Biochemist: The target is a DUF3509 domain-containing protein from Pseudomonadaceae.

Target sequence: MAEPLKFTDANTIIKGAFQPMLCAMTAQDQATFNVEVYAPNGTALLQRRIARVDLLDNSLLEAFICDSRARIERATHERLDWQVRYTRAS

Starting minibinder: SRERRRKARFLRKELRKAKREFRTVGQVAVVIEIWWNVYITYLDEGNTELSGAVVNLLQGLKAVAKALQ

Structure prediction before any mutation:
């Protein structure tokens, strides 16, 4: 059981996790953030919401990232070469 | 406070500049990223007053980016 992340650390993790794709974040409401992922040419690949508590928990954030990568690959019908590797399958 | 009002005035000026000067989504996106990082820093510090001011700027910049698409 790990200590909660700082927002700045979580931002570094999530922004790096989708490289070479671009990740942009905005606030949706008091407890929810929008996560948008774009191809380098600007094509929108994903738009999802993440709860604050999920963003600041390293395990939940990793699960969100892995699920998001899978959604992008399914939608594009391609296996993408993400710069950061995770071993979690689900 | 006087410092708070100066920051709010500066942030409004930045939004007016963006509406006037930026012609591509890429230009606005760079500025959004800069202010997003300021925002999350204020969130980590627990500074609700300054984070509130910056989120308003971010919302305005996002609207500019959407208008340029």
């Amino acid at each position: 059981m790990a200590e909660p992340l700082k927002f700045t650390d979580a931002n570094t993790i999530i922004k790096g996790a989708f490289q070479p794709m671009l990740c942009a974040m905005t606030a949706q409401d008091q407890a929810t953030f929008n996560v948008e992922v774009y191809a380098p040419n600007g094509t929108a690949l994903l738009q999802r919401r993440i709860a604050r508590v999920d963003l600041l928990d390293n395990s939940l954030l990793e699960a969100f990232i892995c699920d998001s990568r899978a959604r992008i690959e399914r939608a594009t019908h391609e296996r993408l070469d993400w710069q950061v590797r995770y071993t979690r399958a689900s | 406070s006087r410092e708070r009002r100066r920051k709010a005035r500066f942030l409004r000026k930045e939004l007016r500049k963006a509406k006037r000067e930026f012609r591509t989504v890429g230009q606005v996106a760079v500025v959004i990223e800069i202010w997003w990082n300021v925002y999350i820093t204020y969130l980590d510090e627990g500074n609700t007053e300054l984070s509130g001011a910056v989120v308003n700027l971010l919302q305005g910049l996002k609207a500019v980016a959407k208008a340029l698409q």

Structural biologist: All the structures and binding outcomes here are computed predictions, not measurements.

Biochemist: The first candidate is K62E, in binder helix 3, where the lysine only grazes target T26 and E36. Is it predicted to bind better, worse or equivalently?

Structural biologist: Far worse, with no reliable placement on the target. Reversing the charge may create repulsion with target E36. The starting design remains the running best.

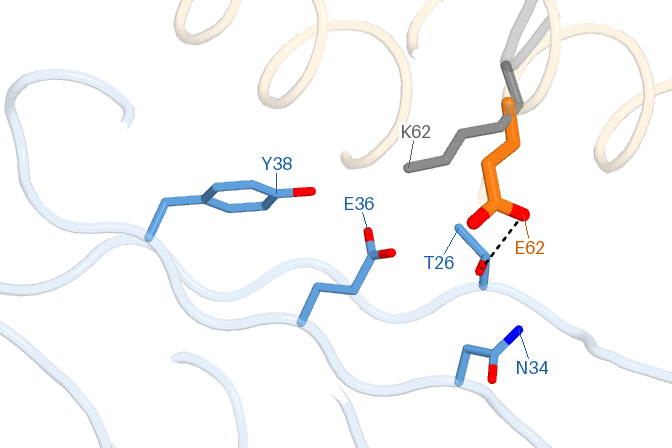
K62E is shown near target T26 and E36, with the old side chain gray, the new one orange and target residues blue. Here and below, any dashes link polar atoms that lie close in one sampled model; some don't hold up in repeat predictions, and the text doesn't count them.

Biochemist: In binder helix 2, W36 hydrogen-bonds to target N11 and rests against M25, T26 and F33. Binder D44 touches target K6 and F7, and hydrogen-bonds to the backbone of F7 and T8 and to the T8 side chain. Is W36L with D44L a predicted improvement?

Structural biologist: No, a large step backward, without a convincing complex. Leucine side chains cannot make those hydrogen bonds, though either substitution could be responsible.

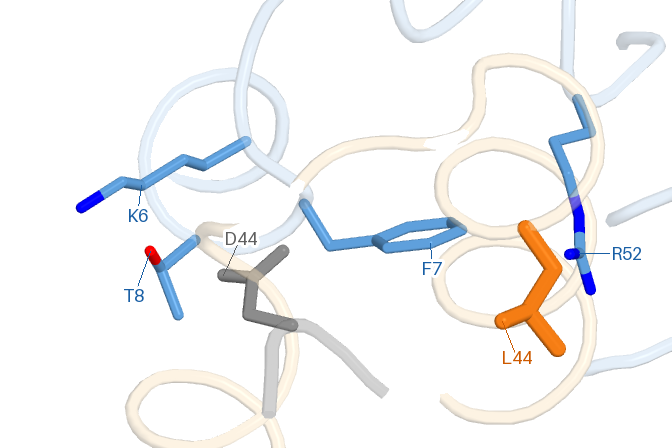
D44L is overlaid on the earlier pose beside target K6, F7 and T8.

Biochemist: Does D44Y alone, replacing the aspartate that holds target F7 and T8, leave predicted affinity intact?

Structural biologist: No, it drops sharply, and the binder's position becomes uncertain. Tyrosine can hydrogen-bond, but probably cannot fit where a short carboxylate meets the target backbone.

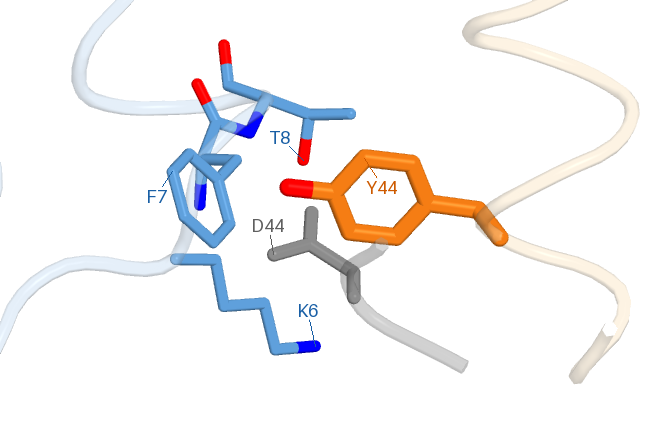
D44Y is superimposed on the earlier pose near target K6, F7 and T8.

Biochemist: Binder E33, in helix 2, forms a salt bridge with target K15. How does E33T rate: better, worse or equivalent?

Structural biologist: A far worse binder in the prediction, with no clear docking. Threonine is short and neutral, so losing the charge pair is the likely cost.

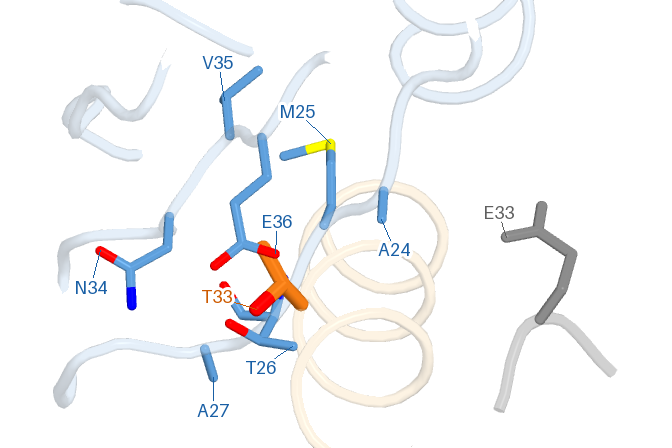
E33T is laid onto the earlier pose with target M25, T26 and A27.

Biochemist: Binder L43 leans against target F7. Is L43P expected to improve on the running best?

Structural biologist: No, it is a major setback, and no dependable pose emerges. Proline probably distorts helix 2 while also removing hydrophobic cover from the target's ring.

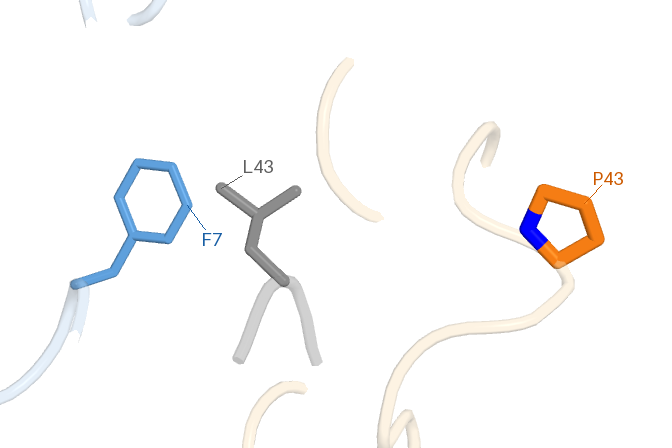
L43P is overlaid on the earlier pose beside target F7.

Biochemist: Binder V55, in helix 3, just brushes target A27. Does V55F leave affinity unchanged?

Structural biologist: No, predicted affinity actually rises greatly. The phenylalanine lies against target A27, D29 and Q30. Binder Y39 also gains contact with target F33, and binder L43 with target R52. The larger ring seems to fill space that valine cannot reach, seating both helices more snugly. V55F joins the running best.

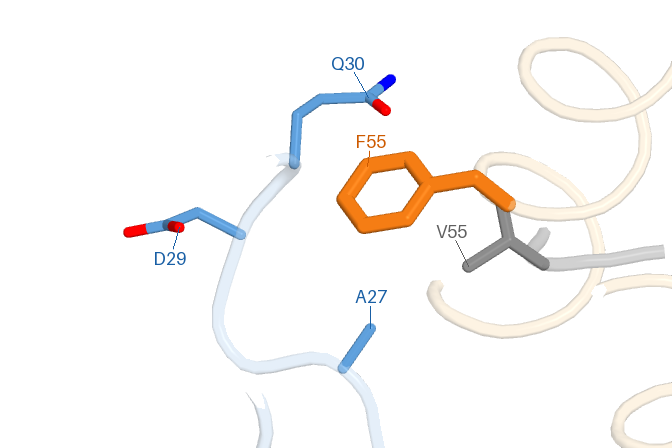
V55F is shown with target A27, D29 and Q30.

Biochemist: On that background, evaluate D44W, which replaces the hydrogen-bonding partner of target F7 and T8.

Structural biologist: Predicted binding is far worse, with no trustworthy arrangement of the pair. The bulky indole presumably cannot reproduce aspartate's hold on the backbone.

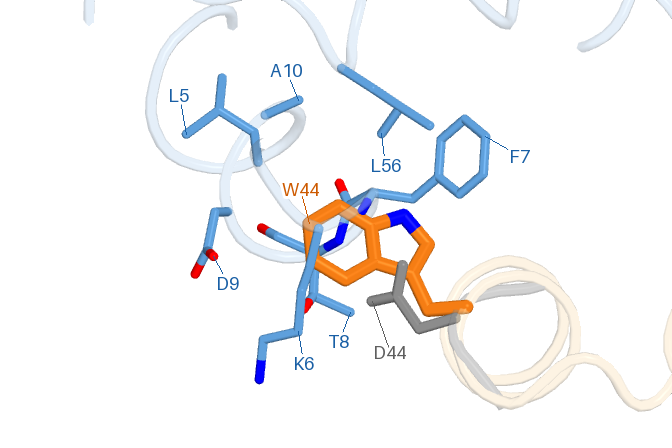
D44W is laid onto the earlier pose among target K6, F7, T8 and D9.

Biochemist: Would E33W, replacing the salt bridge partner of target K15, be a predicted improvement?

Structural biologist: No, a long step backward, leaving the binding mode unresolved. An aromatic ring can sit against lysine, but here it apparently replaces the negative charge no more adequately than threonine does.

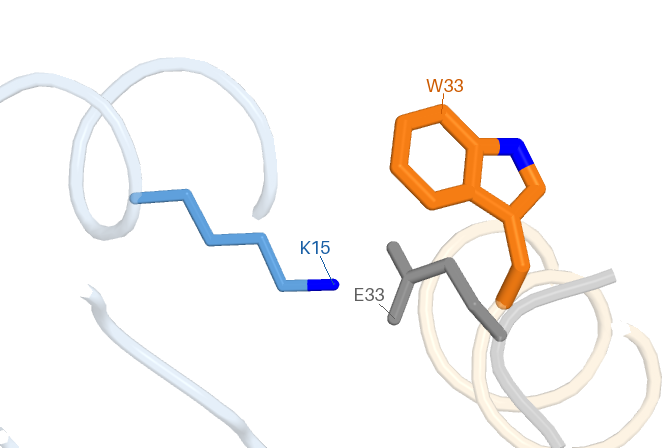
E33W is superimposed on the earlier pose near target K15.

Biochemist: Binder K62 now hydrogen-bonds to the backbone of target A27, while binder D44 still holds target F7 and T8. Does D44E with K62M preserve affinity?

Structural biologist: No, computed affinity falls steeply, and there is no credible pose. Glutamate keeps the charge but may be too long, and methionine has no amino group to donate a hydrogen bond. Their effects cannot be separated here.

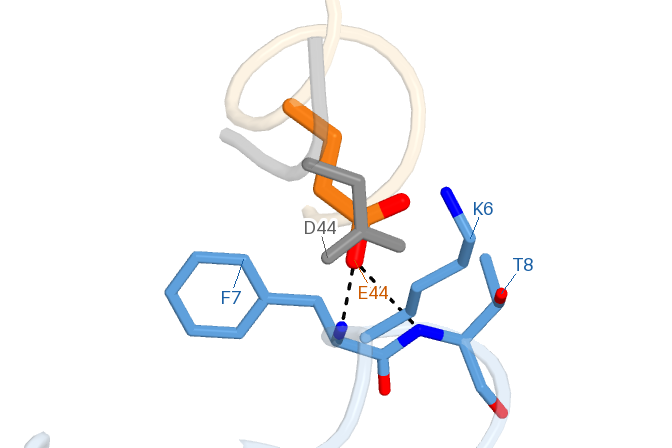
D44E is shown beside target K6, F7 and T8.

Biochemist: Take D44F, again at the aspartate lying against target K6, F7 and T8. Better, worse or equivalent?

Structural biologist: Far worse by prediction, with no settled placement. Any aromatic contact on offer with target F7 seems unable to repay the lost hydrogen bonds.

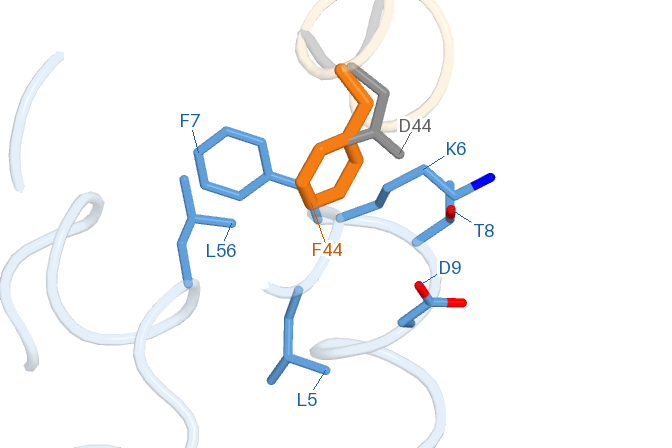
D44F is overlaid on the earlier pose among target K6, F7, T8 and L56.

Biochemist: In binder helix 2, I40 contacts target F7, T8 and N11, and L43 contacts target F7 and R52. Is I40L with L43K predicted to beat the running best?

Structural biologist: No, it is a step backward. Binder L40 keeps the same partners. Binder K43 still touches target F7 and hydrogen-bonds to the backbone and side chain of target Q30, but brings positive charge close to target R52. Binder Y39 trades target F33 for A27, and binder F55 loses target Q30. Repulsion may outweigh the new bonds, although neither substitution is tested alone.

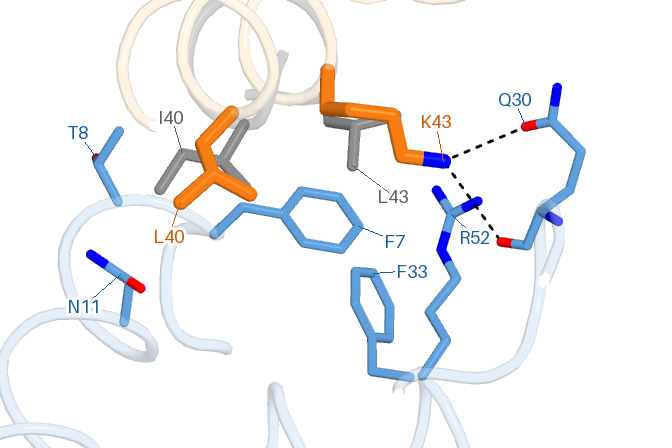
I40L and L43K are shown with target F7, N11, Q30 and R52.

Biochemist: Does I40H, replacing the isoleucine against target F7, T8 and N11, leave affinity intact?

Structural biologist: No, modelled affinity drops heavily, and the complex is poorly defined. A flat, polar imidazole is probably ill suited to this spot beside target F7.

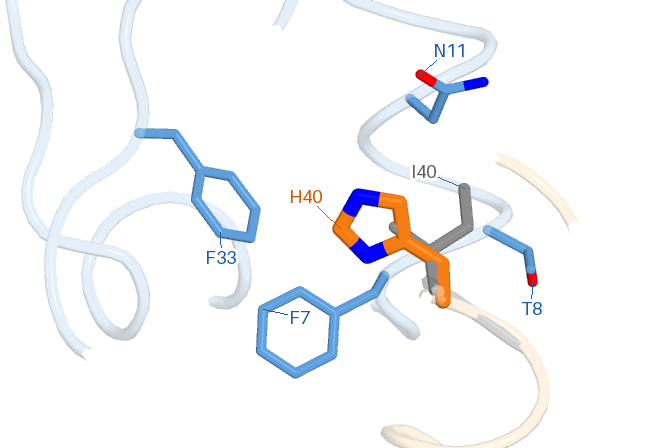
I40H is laid onto the earlier pose near target F7, T8, N11 and F33.

Biochemist: How does D44I fare, in place of the aspartate bonded to target F7 and T8?

Structural biologist: It is predicted to bind far worse, with no reliable docking. Isoleucine is much smaller than the aromatics, which suggests that the missing carboxylate matters beyond any problem of bulk.

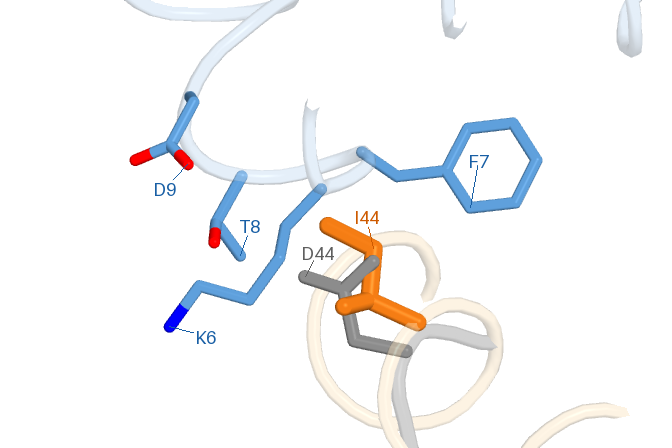
D44I is superimposed on the earlier pose beside target K6, F7, T8 and D9.

Biochemist: Binder I32, in helix 2, has no lasting target contact, while binder I40 meets target F7, T8 and N11. Is I32H with I40L a predicted improvement?

Structural biologist: Yes, an improvement. Binder H32 reaches target T26, and binder L40 adds target F33 to the existing partners. Binder Q59 gains a hydrogen bond to the backbone of target A27, and binder K62 settles against target T26. The fit appears closer across both helices, but neither substitution can take sole credit. Both enter the running best.

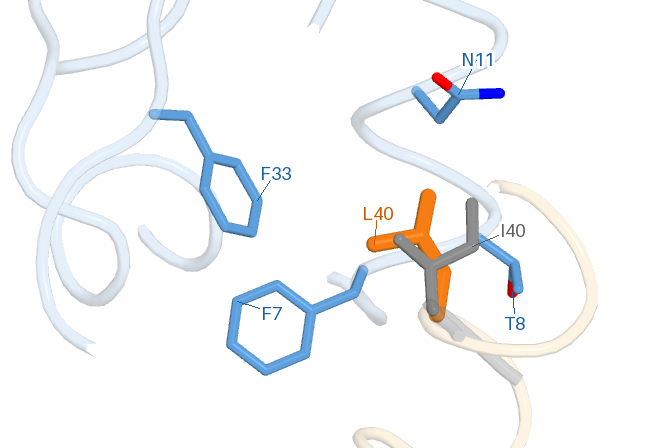
I40L is shown with target F7, T8, N11 and F33.

Biochemist: Binder F55 covers target A27, D29 and Q30. Does affinity hold with F55A?

Structural biologist: No, it is predicted to drop. Alanine makes no persistent contact, binder H32 loses target T26, and binder K62 loses its bond to target A27. As with valine, a small side chain seems to leave this patch underfilled.

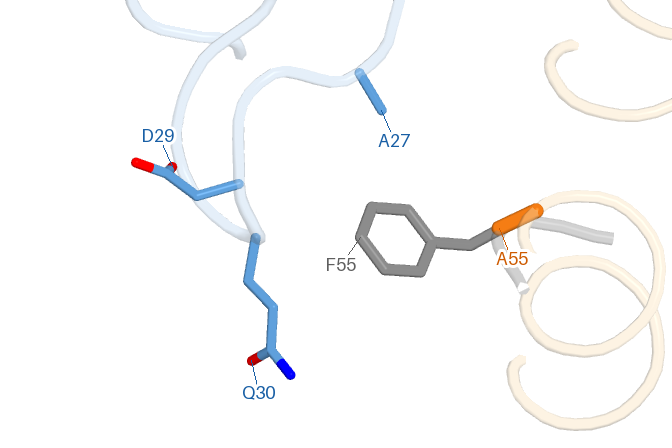
F55A is shown beside target A27, D29 and Q30.

Biochemist: Binder W36 bonds to target N11 and spans M25, T26, A27 and F33. Binder K62 touches target T26 and bonds to the A27 backbone. Evaluate W36I with K62T.

Structural biologist: A far worse binder, as modelled. Binder I36 only skims target K15, M25, A27 and F33, binder T62 has no stable contact, and binder Q59 loses its bond to target A27. Both replacements are probably too short, though their shares of the loss are unknown.

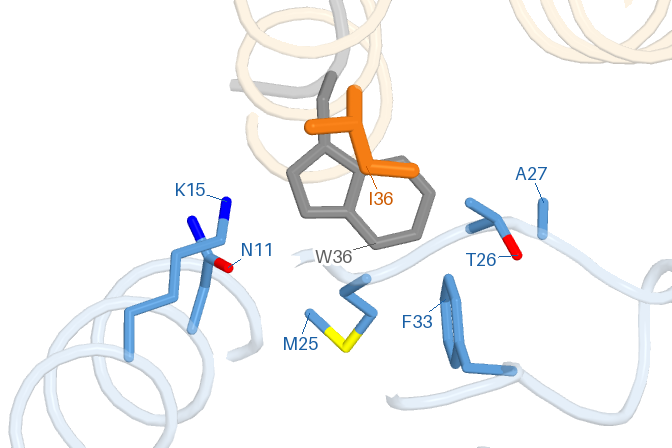
W36I is shown among target N11, K15, M25, A27 and F33.

Biochemist: Binder K7, in helix 1, makes no sustained contact with the target. Is K7L expected to be an improvement?

Structural biologist: Yes, and it is carried into the running best. Leucine makes no sustained contact either, so the interface does not explain the gain. It might stabilize the binder's own fold.

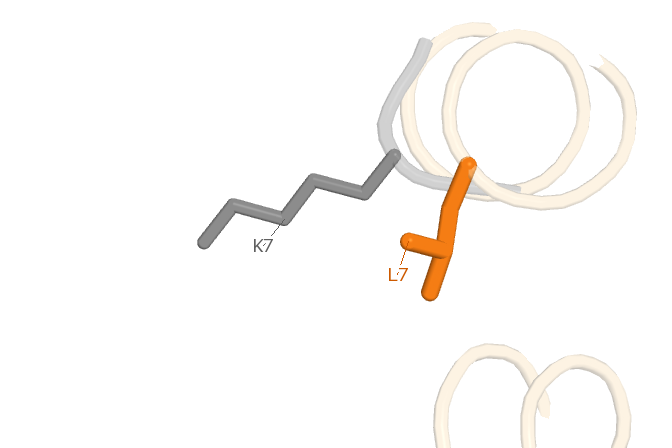
K7L is shown with no target residue near enough to draw.

Biochemist: Binder R6, also in helix 1, likewise lacks a regular target partner. Does R6K leave affinity intact?

Structural biologist: Yes, predicted affinity is about the same. Lysine keeps the positive charge and also stays off the interface, which probably makes the exchange neutral. The running best keeps R6.

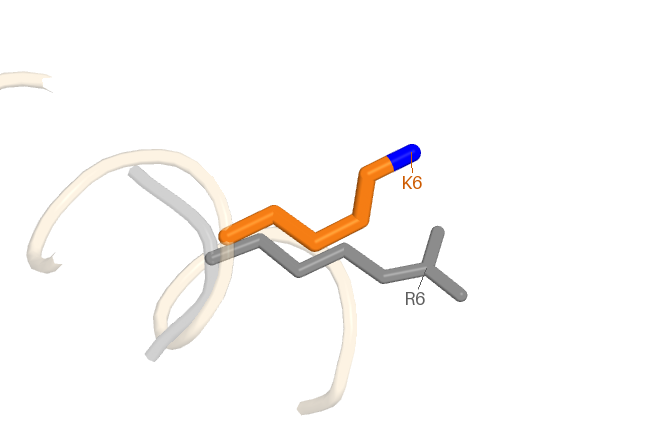
R6K is shown without any nearby target residue.

Biochemist: Binder H32 rests on target T26. Is H32Q better, worse or equivalent?

Structural biologist: Worse in predicted binding. Glutamine finds no steady partner, binder N37 loses its hydrogen bond to target N11, and binder K62 no longer lies against target T26. The histidine ring may offer a fit that neither glutamine nor isoleucine supplies.

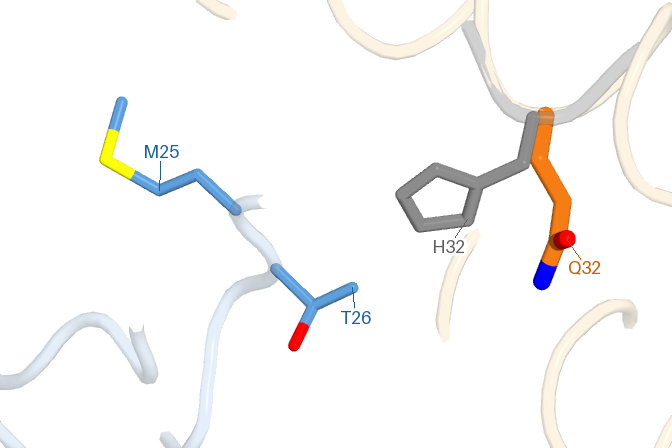
H32Q is shown near target M25 and T26.

Biochemist: Which candidate ranks highest overall?

Structural biologist: The one carrying K7L, I32H, I40L and V55F. It has a confidently modelled interface and is predicted to bind far better than the start.

Its sequence: SRERRRLARFLRKELRKAKREFRTVGQVAVVHEIWWNVYLTYLDEGNTELSGAVFNLLQGLKAVAKALQ

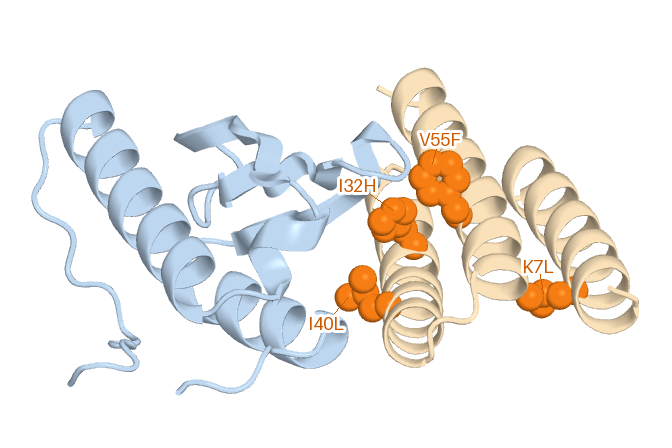
The whole complex shows the target in pale blue and the binder in pale orange, with side chains that differ from the start as orange spheres.

Biochemist: What does this target want from a binder?

Structural biologist: The predictions favor polar anchors around a hydrophobic center on binder helix 2. The anchors are a short aspartate at 44 for target F7 and T8, glutamate at 33 for target K15, and tryptophan at 36, which covers the target's M25 to A27 strand and, like binder N37, bonds to target N11. Binder Y39, L40 and L43 together cover target F7 and F33, while histidine at 32 meets target T26.

On binder helix 3, they favor a large ring at 55 against target A27, D29 and Q30, with the long hydrogen-bond donors Q59 and K62 reaching the target's A27 backbone. Away from the interface, leucine is preferred to lysine at binder position 7.

They argue against hydrophobic or aromatic replacements at binder position 44, losing the acid at 33, histidine at 40, proline at 43, a small residue at 55 and negative charge at 62. Shrinking binder W36, lengthening binder D44 and placing lysine near target R52 also look unfavorable, though that evidence comes only from paired substitutions.